A leucine on the face of a helix, with charged residues on either side, lay in the middle of the site addressed here. The target was a DUF1795 domain-containing protein from Deinococcus, possibly just one domain of it, and the binder was a 90-residue minibinder. All structures were predicted, and each effect came from comparing the computed interfaces, with nothing measured.

Target sequence: MKPLFVALLALLGSAQAATFKSKAYPYTLMVPDDWQSKKVPGVDVALAAPSSAGSVPASLNVAVTQVDPALKVTLSDLRALTLKQASEALKNPQLLGEADVKVGGQPGHVLNYLGSEEGVPMHWIQVFTLKGNLAYVLTFATPQASFEQDKKLANQILNSFKIN

Starting binder: NMKNDDKDSFIDRAYKKAKRLFEKVVKKNPELAEKYEEYKEIRASGYPFPFQALFKLTLYALKIIKEGDDDEDERIKEVEEFLKKFFSDD

Backbone model:
């Protein structure tokens, strides 16, 4: 193997990421292996970076909701609901941008917005998609002050999401 | 039935209905009120937004609004049963 190729593999290997494989749903996600999990009602997984007391770490959760196919729930419906919740739950909410993107190999949508929670200005990235009768919503959140440091990691984690 | 084609209006109505039912159940059920306070504390400890109980209830409320159901006592009972399951440790 040529030295340049070995150096590239060594950089990827030093990322120290682990595969999360959901037990309940057919999805996988790559996250740093030092992120801590916590049991949170209503989500399939909740993960956070290590942090000291008094700081708010970067975090990710994956929520999966069964939808009634007779209601024909769309990505636009999930968008509207997500924005409604953010506007009521956060202080100073501000939509920064959005796009239709592939999520887990499916048509999906991404939202980037600001909003303060518990007095902390946060940057929120939510991606969502529909497959079968399931709605998948991933939420990455980090303090606004940390976002420039965290945005590459956020994209790596969110882009690793796969529905099998 | 001009509301059937306005999904944003339906989402807003469903959200308001889900929120009202949620608040009624939590206020009258001390065990669920305690579970709700524990849930808020998890959010404060570094696992912030989103609040998934209301998200899931809103999708349920779309069905109620589309069907024109007016039995609020039955809806409160169903929401109470949903929240008991939602906060359970299994």
């Amino acid at each position: 193997m040529k030295p340049l190729f070995v150096a590239l593999l060594a950089l990827l290997g030093s990322a120290q990421a682990a595969t999360f494989k959901s037990k309940a749903y057919p999805y996988t996600l790559m996250v740093p292996d030092d992120w801590q999990s916590k049991k949170v009602p209503g989500v399939d997984v909740a993960l956070a970076a290590p942090s000291s007391a008094g700081s708010v770490p970067a975090s990710l959760n994956v929520a999966v909701t069964q939808v009634d196919p007779a209601l024909k729930v769309t990505l636009s419906d999930l968008r509207a609901l997500t924005l409604k919740q953010a506007s009521e739950a956060l202080k100073n909410p501000q939509l920064l941008g959005e796009a239709d993107v592939k999520v887990g190999g499916q048509p999906g949508h991404v939202l980037n917005y600001l909003g303060s929670e518990e007095g902390v200005p946060m940057h929120w990235i939510q991606v969502f998609t529909l497959k079968g009768n399931l709605a998948y919503v991933l939420t990455f959140a980090t303090p606004q002050a940390s976002f420039e440091q965290d945005k590459k990691l956020a994209n790596q984690i969110l882009n690793s999401f796969k529905i099998n | 039935n001009m509301k059937n084609d306005d999904k944003d209006s339906f989402i807003d109505r469903a959200y308001k209905k889900a929120k009202r039912l949620f608040e009624k159940v939590v206020k009258k059920n001390p065990e669920l009120a305690e579970k709700y306070e524990e849930y808020k504390e998890i959010r404060a400890s570094g696992y912030p937004f989103p609040f998934q109980a209301l998200f899931k209830l809103t999708l349920y409320a779309l069905k109620i609004i589309k069907e024109g159901d007016d039995d609020e006592d039955e809806r409160i009972k169903e929401v109470e049963e949903f929240l008991k399951k939602f906060f359970s440790d299994d």

In the starting model, the binder's second and fourth helices met over that leucine, target Leu81, while a binder loop reached toward the target's strands. Each trial modified the current lead, initially this design, and substitutions were carried forward only when the variant ranked higher. Below, substituted residues always belong to the binder and their contact partners to the target.

Trial 1 changed serine 45 to tyrosine and aspartate 89 to glutamate. Ser45, in the loop, hydrogen-bonded to Lys38, while Asp89, in the tail, grazed Lys39. The pair was predicted to be deleterious. Tyr45 lay against Lys38 and Ala48, and Glu89 found no lasting partner. The binder shifted and its Tyr47 lost Val40 and Ala48, suggesting that the new ring displaced its neighbour.

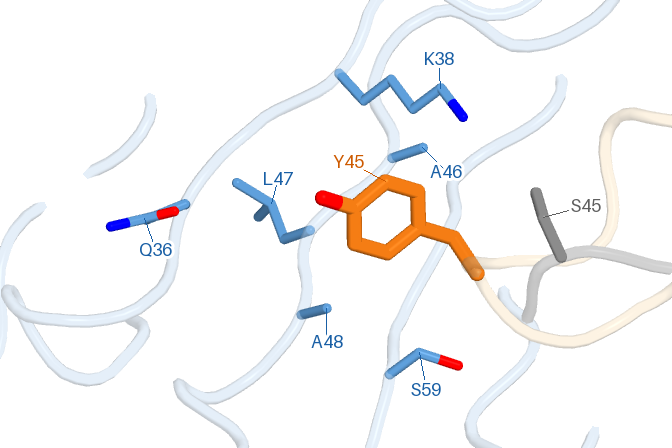
Serine 45 (gray) to tyrosine (orange) near target Lys38 and Ala48 (blue), with the old binder overlaid on the new pose. The close-ups each come from a single predicted structure, whose polar contacts are dashed; the discussion ignores those that don't recur across predictions.

Trial 2 took phenylalanine 55 to tyrosine and threonine 58 to methionine in the fourth helix. Both originals touched Leu81, and Phe55 also met Gln85. This variant ranked lower. Tyr55 added Thr82 and Met58 added Lys84, but binder Tyr15 lost Leu81, Gln85 and its hydrogen bond to Glu88. The larger side chains may have crowded it away.

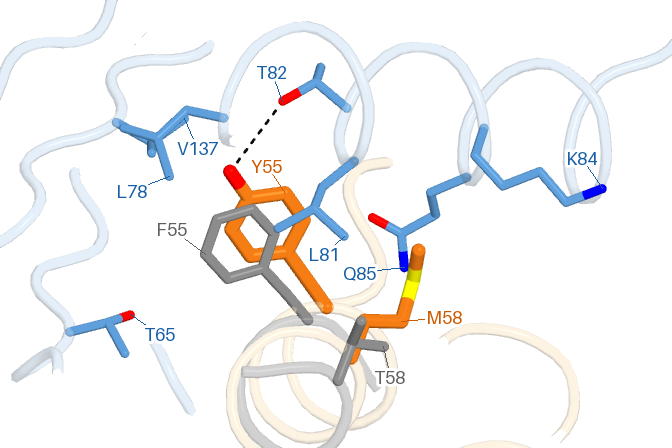
Phenylalanine 55 to tyrosine and threonine 58 to methionine, with target Leu81, Thr82, Lys84 and Gln85.

Trial 3 combined aspartate 6 to valine with phenylalanine 51 to aspartate. Asp6, in the first helix, had no stable partner, and Phe51, in the loop, hydrogen-bonded through its backbone to Gln85. Predicted to be beneficial, the pair entered the current lead. Val6 nestled against Ala80 and Lys84, and Asp51 kept the backbone bond. New nonpolar packing was a plausible cause, although neither substitution was tested alone.

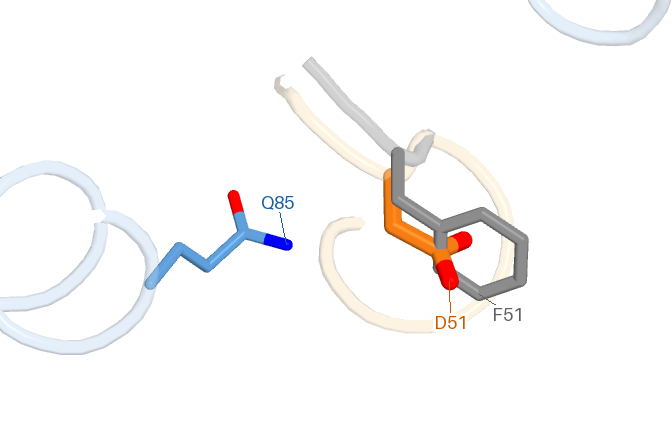
Phenylalanine 51 to aspartate beside target Gln85.

In trial 4, the substitutions were tyrosine 15 to glutamine and tyrosine 39 to tryptophan. Tyr15, in the second helix, spanned Lys84, Gln85 and Glu88; Tyr39, in the third, rested on Pro41. The design ranked lower. Gln15 kept Lys84 and hydrogen-bonded to Glu88, while Trp39 added a bond to the Pro41 backbone. These bonds perhaps could not replace the broad packing of Tyr15.

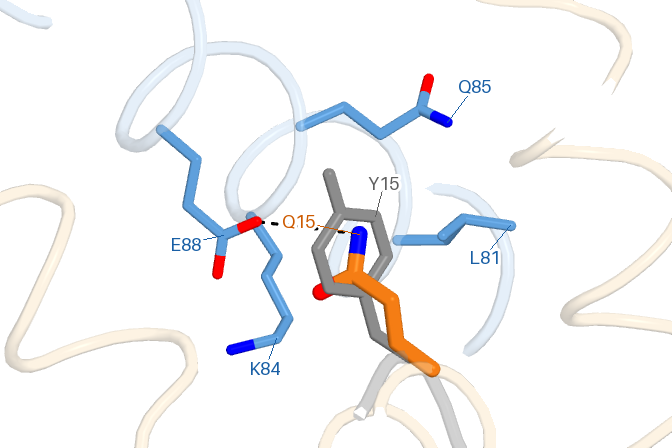
Tyrosine 15 to glutamine, with target Lys84, Gln85 and Glu88.

Trial 5 changed aspartate 12 to tyrosine and aspartate 51 to histidine. Asp12, in the second helix, formed a salt bridge with Lys84, and the Asp51 backbone bonded to Gln85. The predicted effect was neutral. Tyr12 engaged Lys84 by packing and hydrogen bonding, possibly offsetting the lost bridge, and His51 retained the backbone bond.

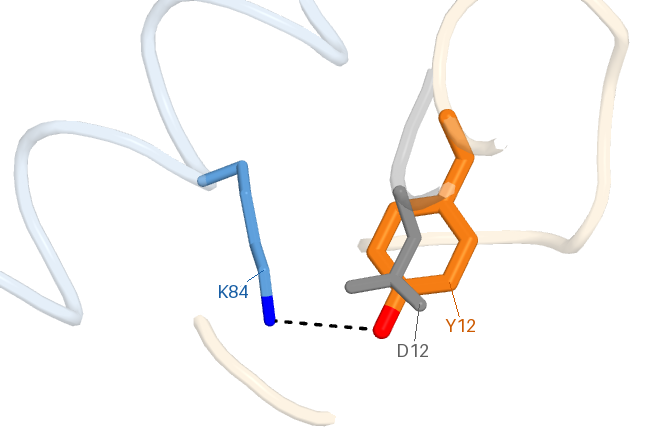
Aspartate 12 to tyrosine next to target Lys84.

Trial 6 paired phenylalanine 55 to tyrosine with lysine 66 to isoleucine, both in the fourth helix. Phe55 now contacted Leu81, Gln85 and Val137, while Lys66 only brushed Leu71. The ranking was essentially unchanged. Tyr55 lost Val137 but kept the others, and Ile66 remained marginal, so the added hydroxyl seemed acceptable here.

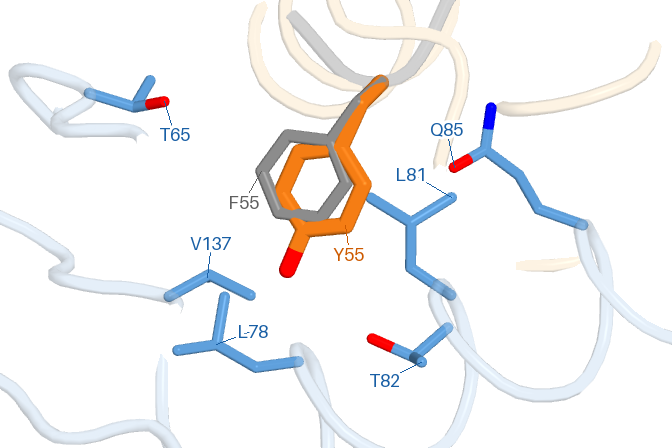
Phenylalanine 55 to tyrosine among target Leu81, Gln85 and Val137.

Trial 7 introduced lysine 3 to asparagine and isoleucine 11 to tyrosine. Lys3, in the first helix, touched Ser87; Ile11, in the second, sat against Asp77, Ala80 and Leu81. Together they were predicted to be damaging. Asn3 hydrogen-bonded to Ser87, and Tyr11 kept the old partners while adding a hydrogen bond to Asp77. The contacts did not explain the decline.

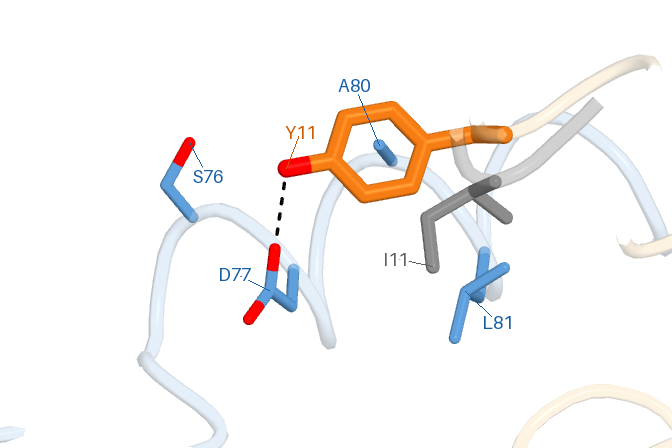
Isoleucine 11 to tyrosine, with target Asp77, Ala80 and Leu81.

Trial 8 took lysine 3 to tyrosine and aspartate 90 to glutamate. Lys3 leaned on Ser87, and the terminal Asp90 had no consistent contact. The pair was predicted to be tolerated. Tyr3 still met Ser87 and Glu90 scarcely reached Lys39, so the interface probably changed little.

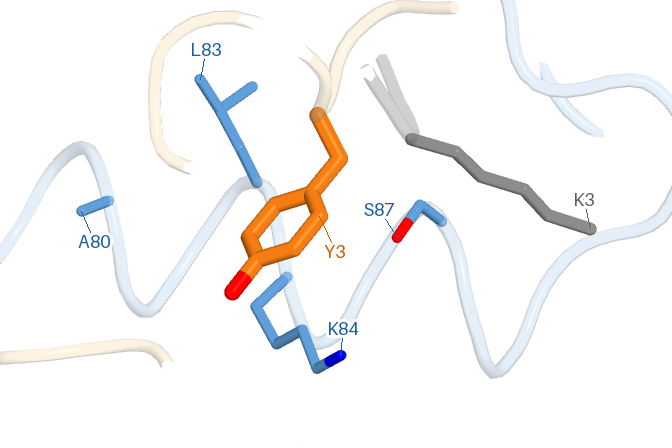
Lysine 3 to tyrosine near target Leu83, Lys84 and Ser87.

Trial 9 tested tyrosine 47 to phenylalanine with lysine 66 to histidine. Tyr47, in the loop, touched Ala46, and Lys66 skimmed Leu71. The variant ranked about level with the current lead. Phe47 contacted Lys38, Ala46, Leu47 and Ala48, while His66 settled against Leu71 as binder Lys63 left it. The extra loop contacts brought no evident advantage.

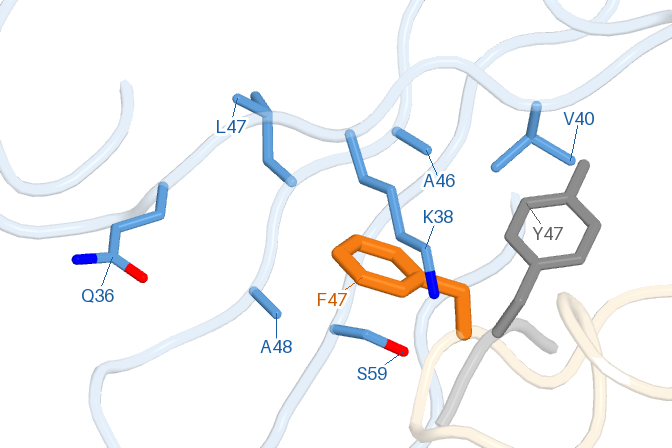
Tyrosine 47 to phenylalanine, with target Lys38, Ala46, Leu47 and Ala48.

Trial 10 changed methionine 2 to arginine and threonine 58 to glutamate. Met2, in the first helix, lay among Leu83, Pro93, Gln94 and Tyr113, and Thr58 touched Leu81. The combination was predicted to be deleterious. Arg2 held no steady contact, whereas Glu58 stayed on Leu81. Vacating the methionine's patch, placing a charge against leucine, or both could have been responsible.

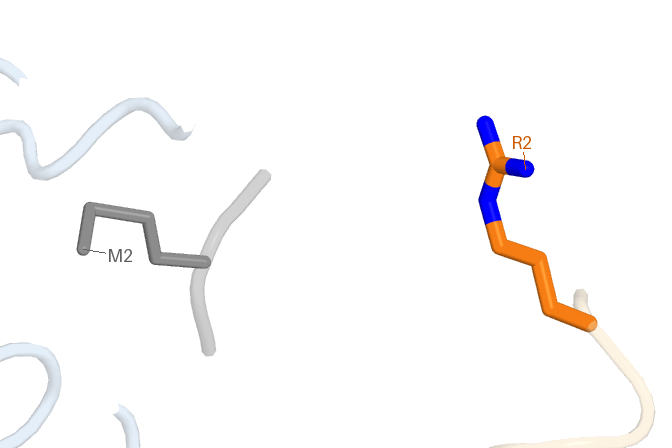
Methionine 2 to arginine, with the old binder overlaid on the new pose and no target residue near enough to draw.

Trial 11 combined arginine 43 to lysine with aspartate 51 to lysine. Arg43, in the third helix, made a salt bridge to Glu117, and Asp51 had its backbone bond to Gln85. The result ranked lower. Lys51 preserved that bond, but Lys43 disengaged and binder Ala44 lost Glu118. Looser contact with this acidic target loop was a likely cause, though the charge reversal at 51 may have contributed.

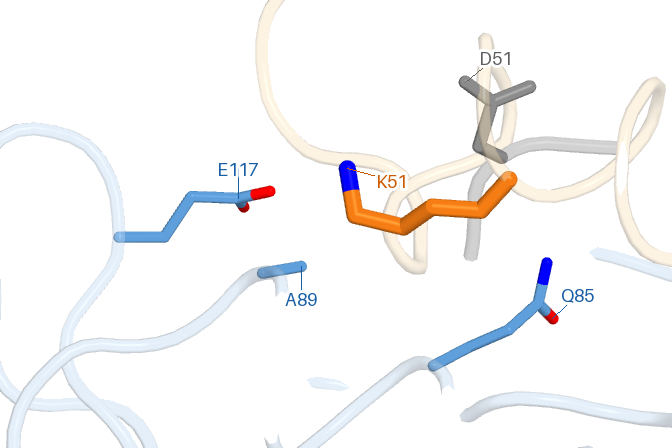
Aspartate 51 to lysine, with target Gln85, Ala89 and Glu117.

Trial 12 made the substitutions tyrosine 15 to lysine and tyrosine 47 to phenylalanine. Tyr15 covered Lys84, Gln85 and Glu88, and Tyr47 met Ala46. This was predicted to be damaging. Lys15 formed a salt bridge with Glu88 but lost Gln85, and Phe47 moved to Val40. Since Phe47 had been tolerated in another pairing, losing the ring at 15 was the likelier cause, consistent with trial 4.

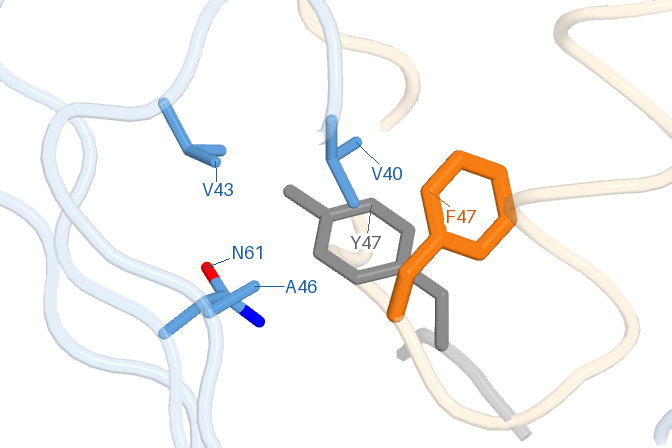
Tyrosine 47 to phenylalanine near target Val40, Val43 and Ala46.

Trial 13 took lysine 19 to alanine, in the second helix, and lysine 66 to leucine. The lysines made only glancing contact with Glu88 and Leu71, respectively. The change was predicted to be neutral. Ala19 had no stable partner and Leu66 hardly reached Leu71, suggesting that both positions were peripheral.

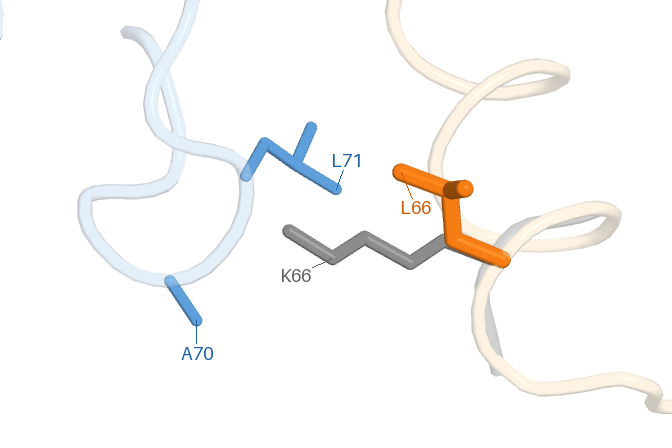
Lysine 66 to leucine beside target Ala70 and Leu71.

Trial 14 changed isoleucine 42 to aspartate and phenylalanine 49 to tyrosine. Ile42, in the third helix, touched Val40; Phe49, in the loop, contacted Gln85, Ala86, Ala89, Leu90 and Trp124. The pair was predicted to be tolerated. Yet Asp42 let go of Val40, and Tyr49 merely grazed Trp124. The original packing may have mattered less than its extent implied.

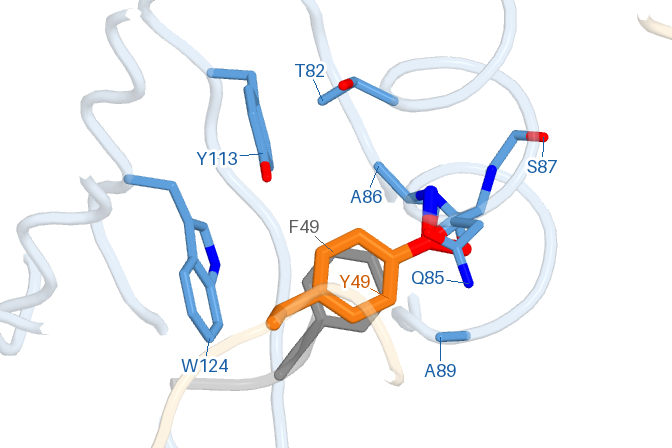
Phenylalanine 49 to tyrosine, with target Gln85, Ala86, Ala89 and Trp124.

Trial 15 paired aspartate 5 to leucine with phenylalanine 49 to valine. Asp5, in the first helix, lightly touched Arg79 and Leu95, while Phe49 lay between the target helix and Trp124. The variant ranked higher and became the current lead. Leu5 packed against Leu83, Val49 met Val40 and Asn61, and binder Tyr39 gained a hydrogen bond to the Pro41 backbone. Added hydrophobic contact, a resettled loop, or both may have helped.

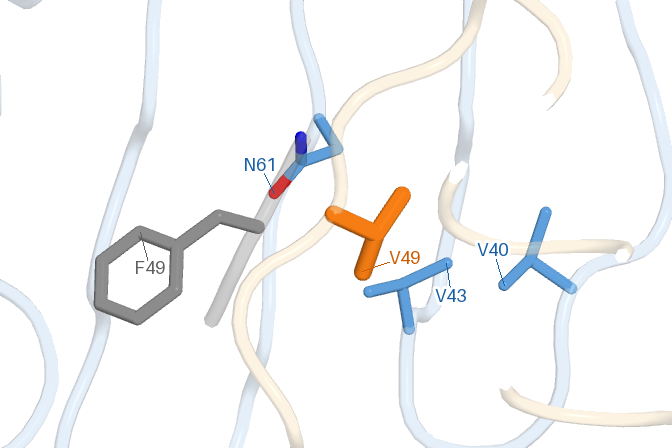
Phenylalanine 49 to valine near target Val40, Val43 and Asn61, with the old binder overlaid on the new pose.

Trial 16 changed alanine 44 to phenylalanine and leucine 62 to methionine. Ala44, in the third helix, touched Glu118, and Leu62, in the fourth, touched Leu71. The substitutions were predicted to be advantageous and were kept. Phe44 spread across Glu117 and Glu118, and Met62 reached Asp77 as well as Leu71. Nearby hydrogen bonds rearranged, with the backbones of binder Arg43 and Tyr47 now engaging Lys38. Both larger side chains plausibly covered more surface, but their contributions could not be separated.

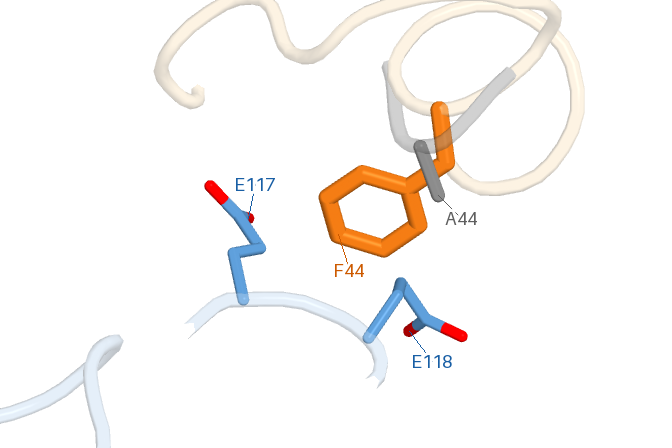
Alanine 44 to phenylalanine, with target Glu117 and Glu118.

That design was the best overall, carrying Leu5, Val6, Phe44, Val49, Asp51 and Met62. It ranked far higher than the start, and its interface was predicted with confidence.

Final binder: NMKNLVKDSFIDRAYKKAKRLFEKVVKKNPELAEKYEEYKEIRFSGYPVPDQALFKLTLYAMKIIKEGDDDEDERIKEVEEFLKKFFSDD

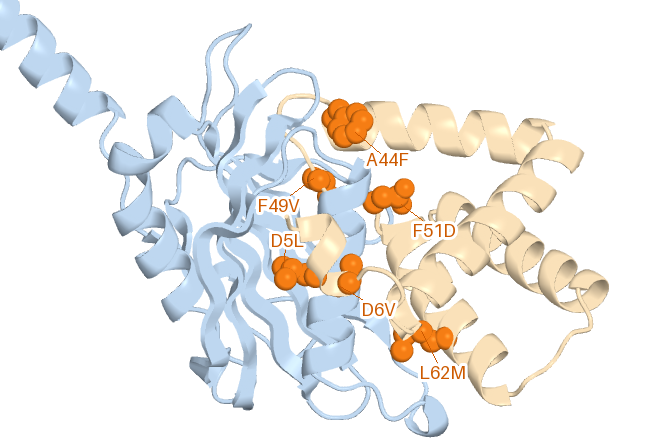
The whole final complex, with the target pale blue, the binder pale orange and side chains differing from the start as orange spheres.

Overall, the predictions favored nonpolar coverage of the target helix. Binder Met2, Leu5 and Val6 gathered around target Leu83, while Ile11, Phe55, Thr58 and Leu59 enclosed target Leu81. The binder's aromatic Tyr15 and flexible Met62 extended this surface, bordered by salt bridges from Asp12 to target Lys84 and from Lys63 to target Asp68. Across the site, the favored design placed Phe44 against target Glu117 and Glu118, a compact Val49 against target Val40, and Tyr39 and Phe86 on target Pro41. Binder backbone groups bonded to target Lys38 and Gln85, the latter through position 51 with every side chain tried. Binder positions 19 and 66 appeared permissive.

Because substitutions came in pairs, the cautions remained inferences. The predictions disfavored designs that replaced binder Tyr15 with a flexible polar residue, put charges at 2 and 58, enlarged 11, 45 or 58, or placed lysines at 43 and 51. A new hydrogen bond or salt bridge was no guarantee of better predicted binding, whereas every retained pair added a hydrophobic side chain against the target.